The target is an SMI1/KNR4 family protein from Flavobacterium.

Target sequence: MKYKFYKEVIEDLVTLGIMPEEKKYQIIFRFGDSGWTPQKAQEIIDGVEKNKTLAADKDPYVWGNEDITVFANKNGVLLIDKMAMRAKQDVEPLELSHQEFYAFMQDFKKFIEENH

Starting nanobody (VHH), numbered sequentially along the chain: DVQLVESGGGSVQAGGSLRLSCAASGKTSGIDAMGWFRQAPGKEREGVAAGYTKVDYTYYADSVKGRFTVSLDNAENTVYLQMNSLKPEDTALYYCAAILNWNSRGFRASEVDYWGQGTQVTVSS

All structures and outcomes here are computed predictions, and none has been tested by experiment.

## Candidate 1: three loops

What happens with Ser29→Ala + Asp32→Arg + Tyr52→Leu + Ser104→Ala? In the starting nanobody, the first template, Asp32 in CDR1 lies against the target's Phe71 and hydrogen-bonds to Asn73, while Tyr52 in CDR2 rests on Phe71 and Leu78. Ser29 in CDR1 only grazes the target's Asp57 and Asp59, as Ser104 in CDR3 does Glu95.

The candidate ranks far lower and has no reliable docking position. Reversing the charge at 32 or removing the ring at 52 could disturb the fit around Phe71, but the substitutions cannot be judged separately.

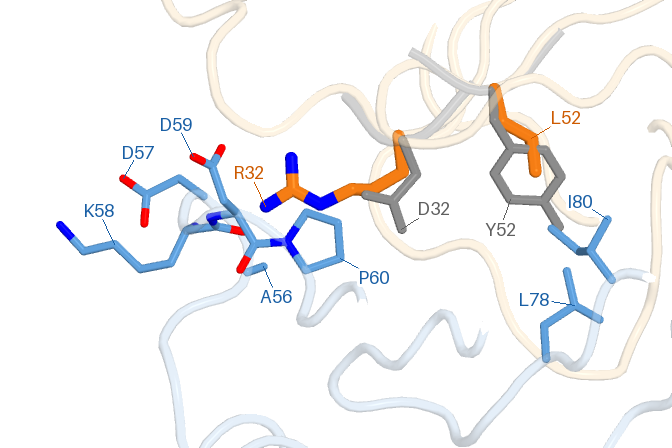
Asp32→Arg and Tyr52→Leu, with the variant overlaid on the template's pose near the target's Asp59, Pro60, Leu78 and Ile80; old side chains are gray, new ones orange and target residues blue. Each close-up shows one of several predicted models, with close polar atoms joined by dashes; the discussion ignores those that don't recur across predictions.

## Candidate 2: position 102

Can one aromatic ring stand in for another, as in Trp102→Tyr? This CDR3 tryptophan makes only glancing contact with the target's Phe71 and Asn73.

The result is a large predicted loss, with no convincing placement on the target. Such light contacts do not explain it. The larger indole ring may support the shape of CDR3 in a way tyrosine cannot.

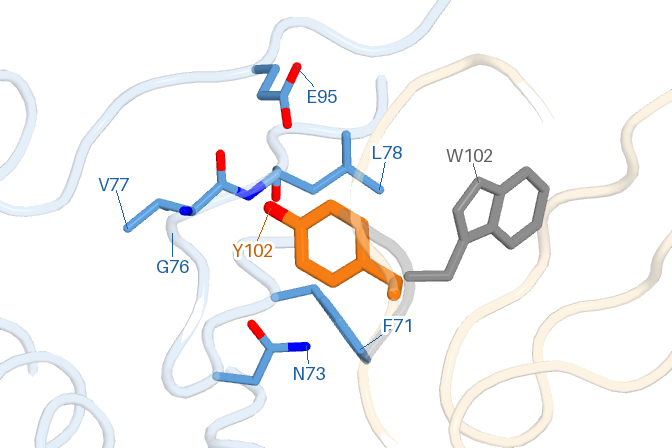
Trp102→Tyr beside the target's Phe71, Asn73 and Leu78.

## Candidate 3: position 29

What does Ser29→Gly do? The serine sits at the edge of the interface, brushing the target's Asp57 and Asp59.

The ranking is essentially unchanged, and the template stays. Gly29 still brushes Asp57, so the serine side chain appears to add little.

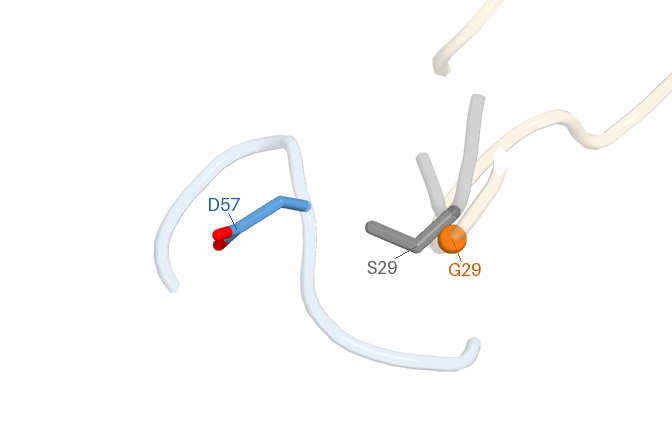
Ser29→Gly near the target's Asp57.

## Candidate 4: position 103

How does Asn103→Arg fare? In CDR3, Asn103 hydrogen-bonds to the target's Asn73 and to the backbone of Gly76, and it nestles against Gly76 and Val77.

The substitution is expected to hurt, and the complex becomes uncertain. In this template, a long, charged arginine probably cannot reproduce the close hydrogen bonds of the short amide.

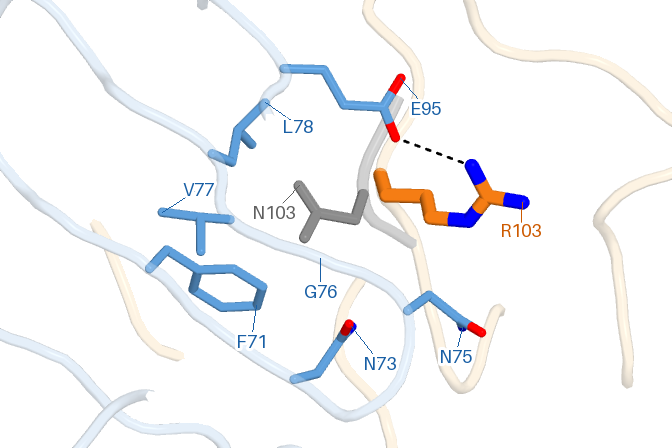
Asn103→Arg with the target's Asn73, Asn75, Gly76 and Val77.

## Candidate 5: CDR2 and CDR3

What follows from Tyr52→Lys + Asp56→Met + Asn101→Arg + Asn103→Gly? Tyr52 covers the target's Phe71 and Leu78, and the binder's Asp56 just reaches Met85. Asn101 leans on the target's Lys74 and makes a backbone hydrogen bond to Asn75, while Asn103 bonds to Asn73 and Gly76.

This combination is far inferior by the score, and no dependable pose emerges. It puts a charge against a hydrophobic patch, brings arginine near a target lysine and deletes a hydrogen-bonding side chain. Any of these could contribute.

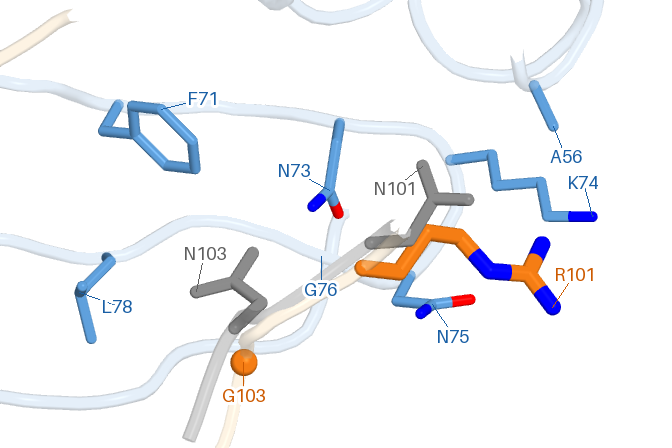
Asn103→Gly and Asn101→Arg, with the variant overlaid on the template's pose near the target's Asn73, Lys74, Asn75 and Gly76.

## Candidate 6: all three CDRs

What about Ser29→Gly + Asp32→Glu + Lys54→Tyr + Asn103→Arg? Lys54 in CDR2 forms a salt bridge with the target's Asp59 and lies against Pro60. Ser29 grazes the target's Asp57 and Asp59, Asp32 engages Phe71 and Asn73, and Asn103 holds Asn73, Gly76 and Val77.

This candidate ranks higher and becomes the template, carrying all four substitutions forward. Glu32 keeps the hydrogen bond to Asn73 and presses against both that residue and Phe71. Tyr54 hydrogen-bonds to Asp59 and lies over Asp59 and Pro60, Arg103 rests on Asn75, and Gly29 still grazes Asp57.

Unchanged binder residues also trade roles. Tyr52 leaves Phe71 and Leu78, while Trp102 settles onto both and onto Ile80, where its broad ring suits the hydrophobic strand surface. This rearrangement may underlie the gain, though no single substitution can be credited. Asn103→Arg is unfavorable alone, so its effect appears to depend on its company or to be outweighed by it.

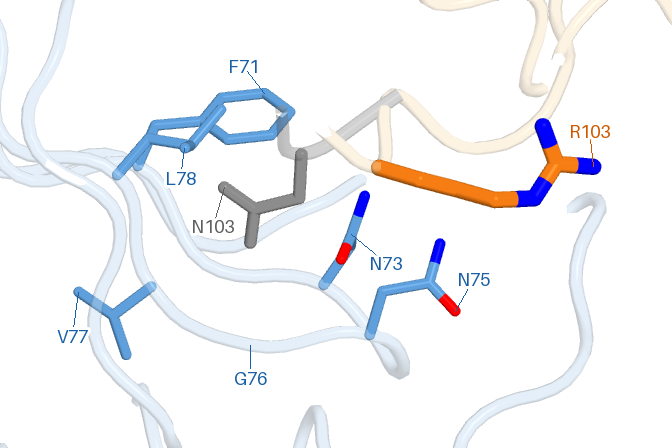
Asn103→Arg among the target's Asn73, Asn75, Gly76 and Val77.

## Candidate 7: a charge at 57

What is the effect of Tyr57→Lys? In the new template, this CDR2 tyrosine lies against Pro93 in a target loop.

The variant is expected to be a much weaker binder, and its position on the target is unresolved. Aromatic rings stack well on proline, and a flexible, charged lysine probably offers a poor replacement for that flat surface.

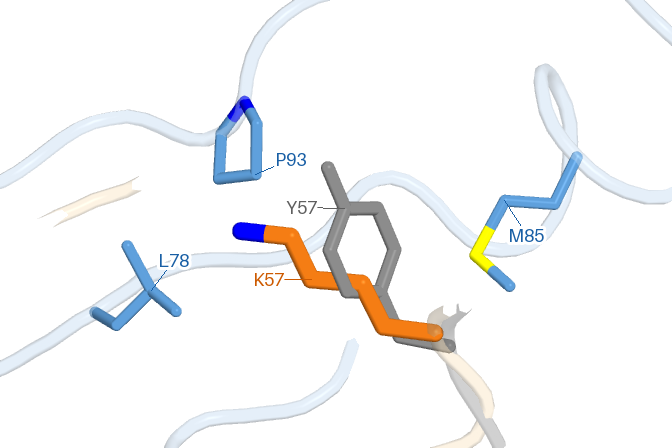
Tyr57→Lys near the target's Leu78, Met85 and Pro93.

## Candidate 8: a branched chain at 57

How does Tyr57→Ile compare, with a purely hydrophobic side chain replacing the ring that meets the target's Pro93?

It too ranks far below the template and finds no trustworthy pose. Together with the lysine result, this suggests that hydrophobicity is not enough, and that the tyrosine's shape, reach or hydroxyl matters.

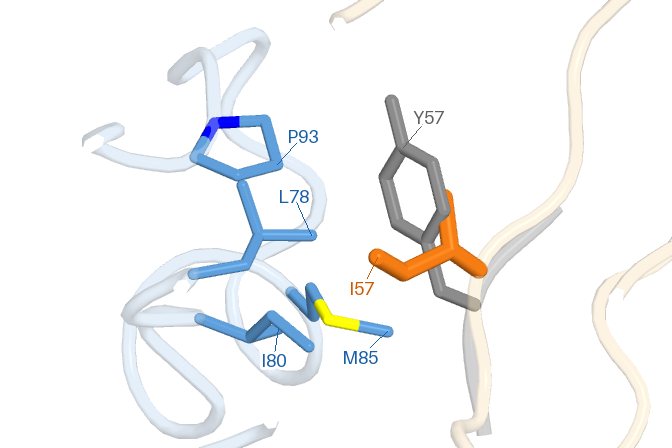
Tyr57→Ile near the target's Ile80, Met85 and Pro93.

## Candidate 9: position 54

What changes with Tyr54→His? The tyrosine hydrogen-bonds to the target's Asp59 and lies across Asp59 and Pro60.

The two designs come out about level, so Tyr54 stays. Histidine keeps the packing on both residues without the hydrogen bond, which suggests that covering this loop matters more than bonding to it.

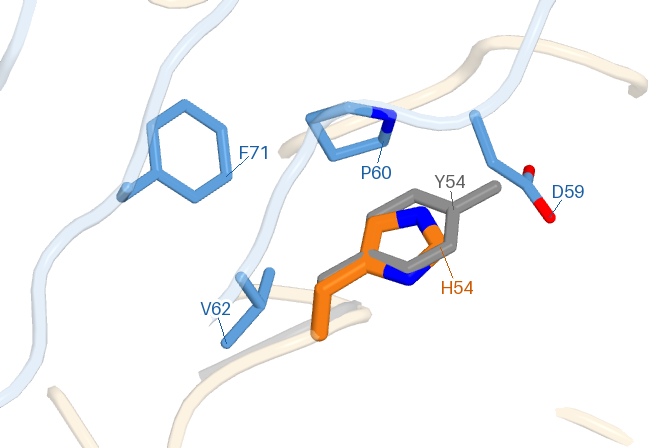
Tyr54→His against the target's Asp59 and Pro60.

## Candidate 10: chain length at 32

What if Glu32→Asp restores the starting residue? Glu32 contacts the target's Phe71 and Asn73 and hydrogen-bonds to the latter.

A large loss is predicted, and the docking is no longer well defined. The charge is the same, so the missing methylene is the likely cause. Aspartate reaches Asn73 in the starting design, but the rearranged interface seems to need the longer chain.

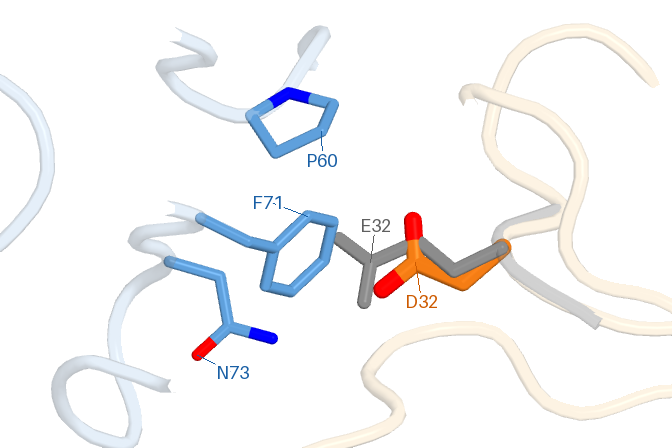
Glu32→Asp, with the variant overlaid on the template's pose beside the target's Pro60, Phe71 and Asn73.

## Candidate 11: a hydroxyl at 32

Could Glu32→Thr serve at the same contact with the target's Phe71 and Asn73?

The change is expected to hurt greatly, and no credible complex results. Threonine can form hydrogen bonds, but like aspartate it is short. Insufficient reach would account for both outcomes.

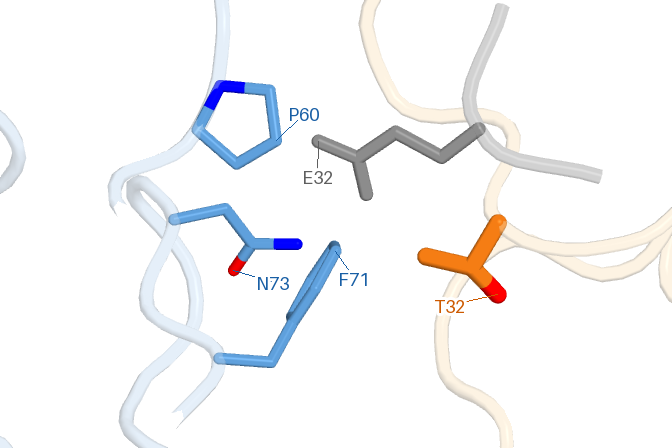
Glu32→Thr beside the target's Pro60, Phe71 and Asn73.

## Candidate 12: redistributing bulk

How does the interface respond to Gly29→Asn + Tyr54→Arg + Val55→Trp + Trp102→Leu? Gly29 skims the target's Asp57, Tyr54 engages Asp59 and Pro60, and Val55 in CDR2 sits on Phe71 and Ile80. Trp102 spans Phe71, Leu78, Ile80 and Pro93, with a backbone hydrogen bond to Asn73.

The candidate falls far down the ranking and cannot be placed with confidence. Leucine may leave part of the hydrophobic patch uncovered, and tryptophan at 55 may crowd it, but neither effect is isolated here.

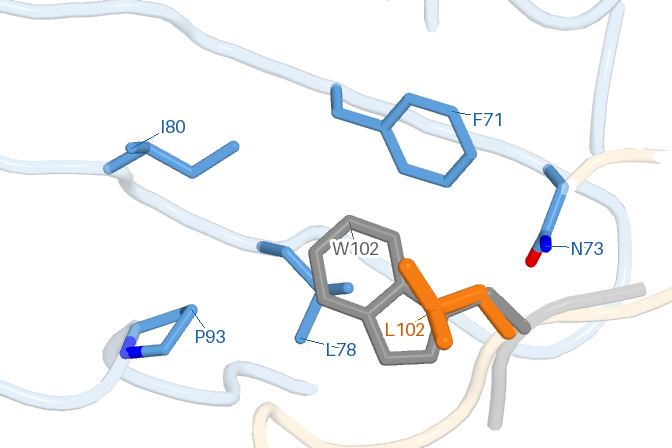
Trp102→Leu, with the variant overlaid on the template's pose at the target's Phe71, Leu78, Ile80 and Pro93.

## Candidate 13: position 101

What comes of Asn101→Val? This CDR3 asparagine lies against the target's Ala56 and Lys74. It hydrogen-bonds to the backbone of Ala56 and also makes a backbone hydrogen bond to Asn75.

The substitution is a predicted gain and enters the template. Val101 keeps only the contact with Lys74, while the binder's Ser104 now packs against the target's Glu95 and hydrogen-bonds to it. Valine may suit the hydrocarbon stem of the lysine, and its branched shape may reposition CDR3. The lost hydrogen bonds appear dispensable.

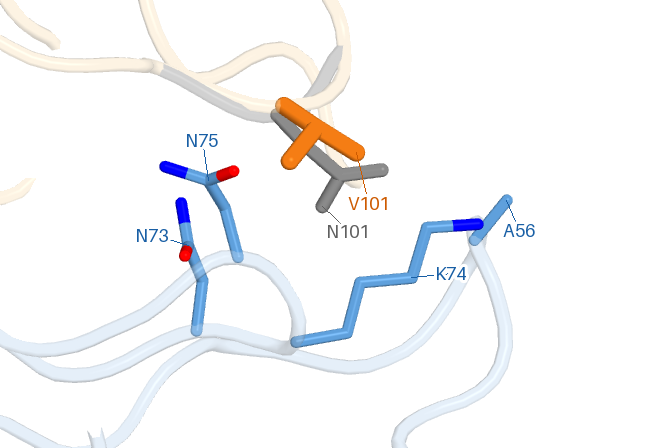
Asn101→Val among the target's Ala56, Lys74 and Asn75.

## Candidate 14: around the rim

Where does Gly29→Arg + Tyr54→Thr + Asp56→Glu + Ser104→Thr land? Gly29 and the binder's Asp56 lightly touch the target's Asp57 and Met85, respectively. Tyr54 bonds to Asp59 and covers Asp59, Pro60 and now Phe71, while Ser104 bonds to Glu95.

It is expected to bind far more weakly, and its pose is in doubt. Losing the ring at 54 is a plausible cause, since histidine is tolerated there in the previous template, but the other substitutions may share responsibility.

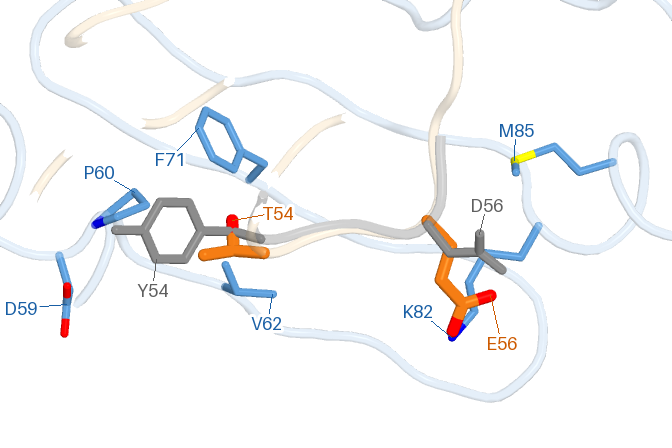
Tyr54→Thr and Asp56→Glu near the target's Asp59, Pro60, Phe71 and Met85.

## Candidate 15: position 100

What does Leu100→Thr do, at a CDR3 residue with no consistent target contact?

The candidate is superior by the score and becomes the template. Thr100 makes no consistent contact either, and Ser104 loses its packing against the target's Glu95. The contacts do not explain the gain, which may come indirectly from the shape of CDR3.

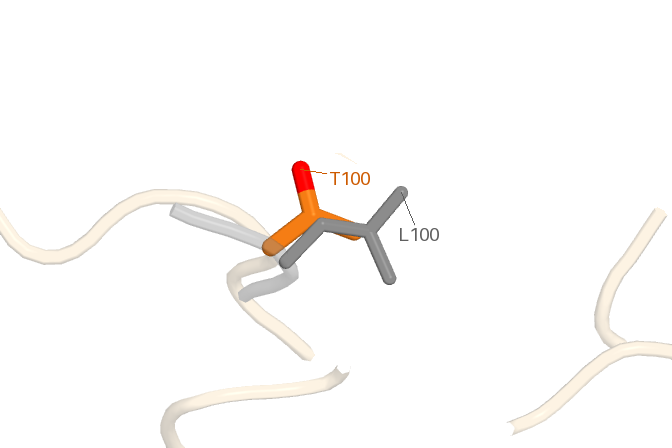
Leu100→Thr, with no target residue close enough to be drawn.

## What the target wants

Candidate 15 is the best design overall, carrying Ser29→Gly + Asp32→Glu + Lys54→Tyr + Leu100→Thr + Asn101→Val + Asn103→Arg. It ranks far above the start, although its predicted interface is only moderately confident.

Final sequence: DVQLVESGGGSVQAGGSLRLSCAASGKTGGIEAMGWFRQAPGKEREGVAAGYTYVDYTYYADSVKGRFTVSLDNAENTVYLQMNSLKPEDTALYYCAAITVWRSRGFRASEVDYWGQGTQVTVSS

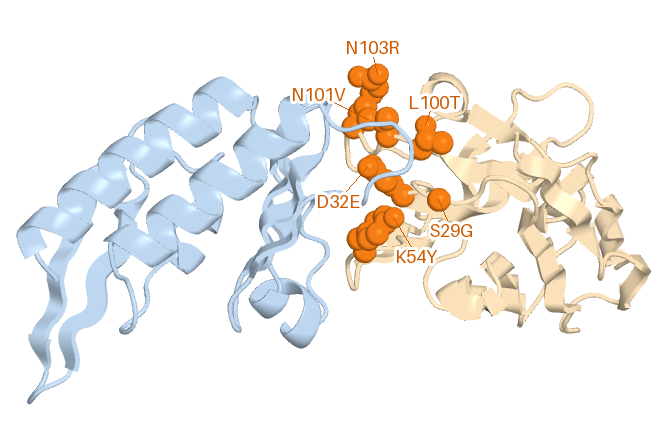
The final complex, with the target in pale blue, the binder in pale orange and side chains that differ from the start as orange spheres.

The predictions favor a binder that covers the target's hydrophobic strand surface. The large ring of Trp102 spans Phe71, Leu78 and Ile80 and reaches Pro93, while the compact Val55 meets Val62, Phe71 and Ile80. Rings also suit the flanking prolines, with Tyr57 on Pro93 and Met85, and tyrosine or histidine at 54 on Asp59 and Pro60. In this arrangement, position 32 favors glutamate's reach toward Asn73.

In CDR3, the predictions prefer valine at 101 against the target's Lys74, and threonine at 100 away from the target. Arg103 hydrogen-bonds to Asn75 but is supported only as part of a combination. The binder's Arg105 and framework Lys65 form salt bridges with the target's Glu92 and Asp90, respectively, and the binder's Asp62 lies close to the like charge of Asp90. None of these three binder positions is varied, so their importance is unknown.

The predictions argue against shortening Glu32, replacing Tyr57 with lysine or isoleucine, exchanging Trp102 even for tyrosine, and introducing Arg103 alone into the starting design.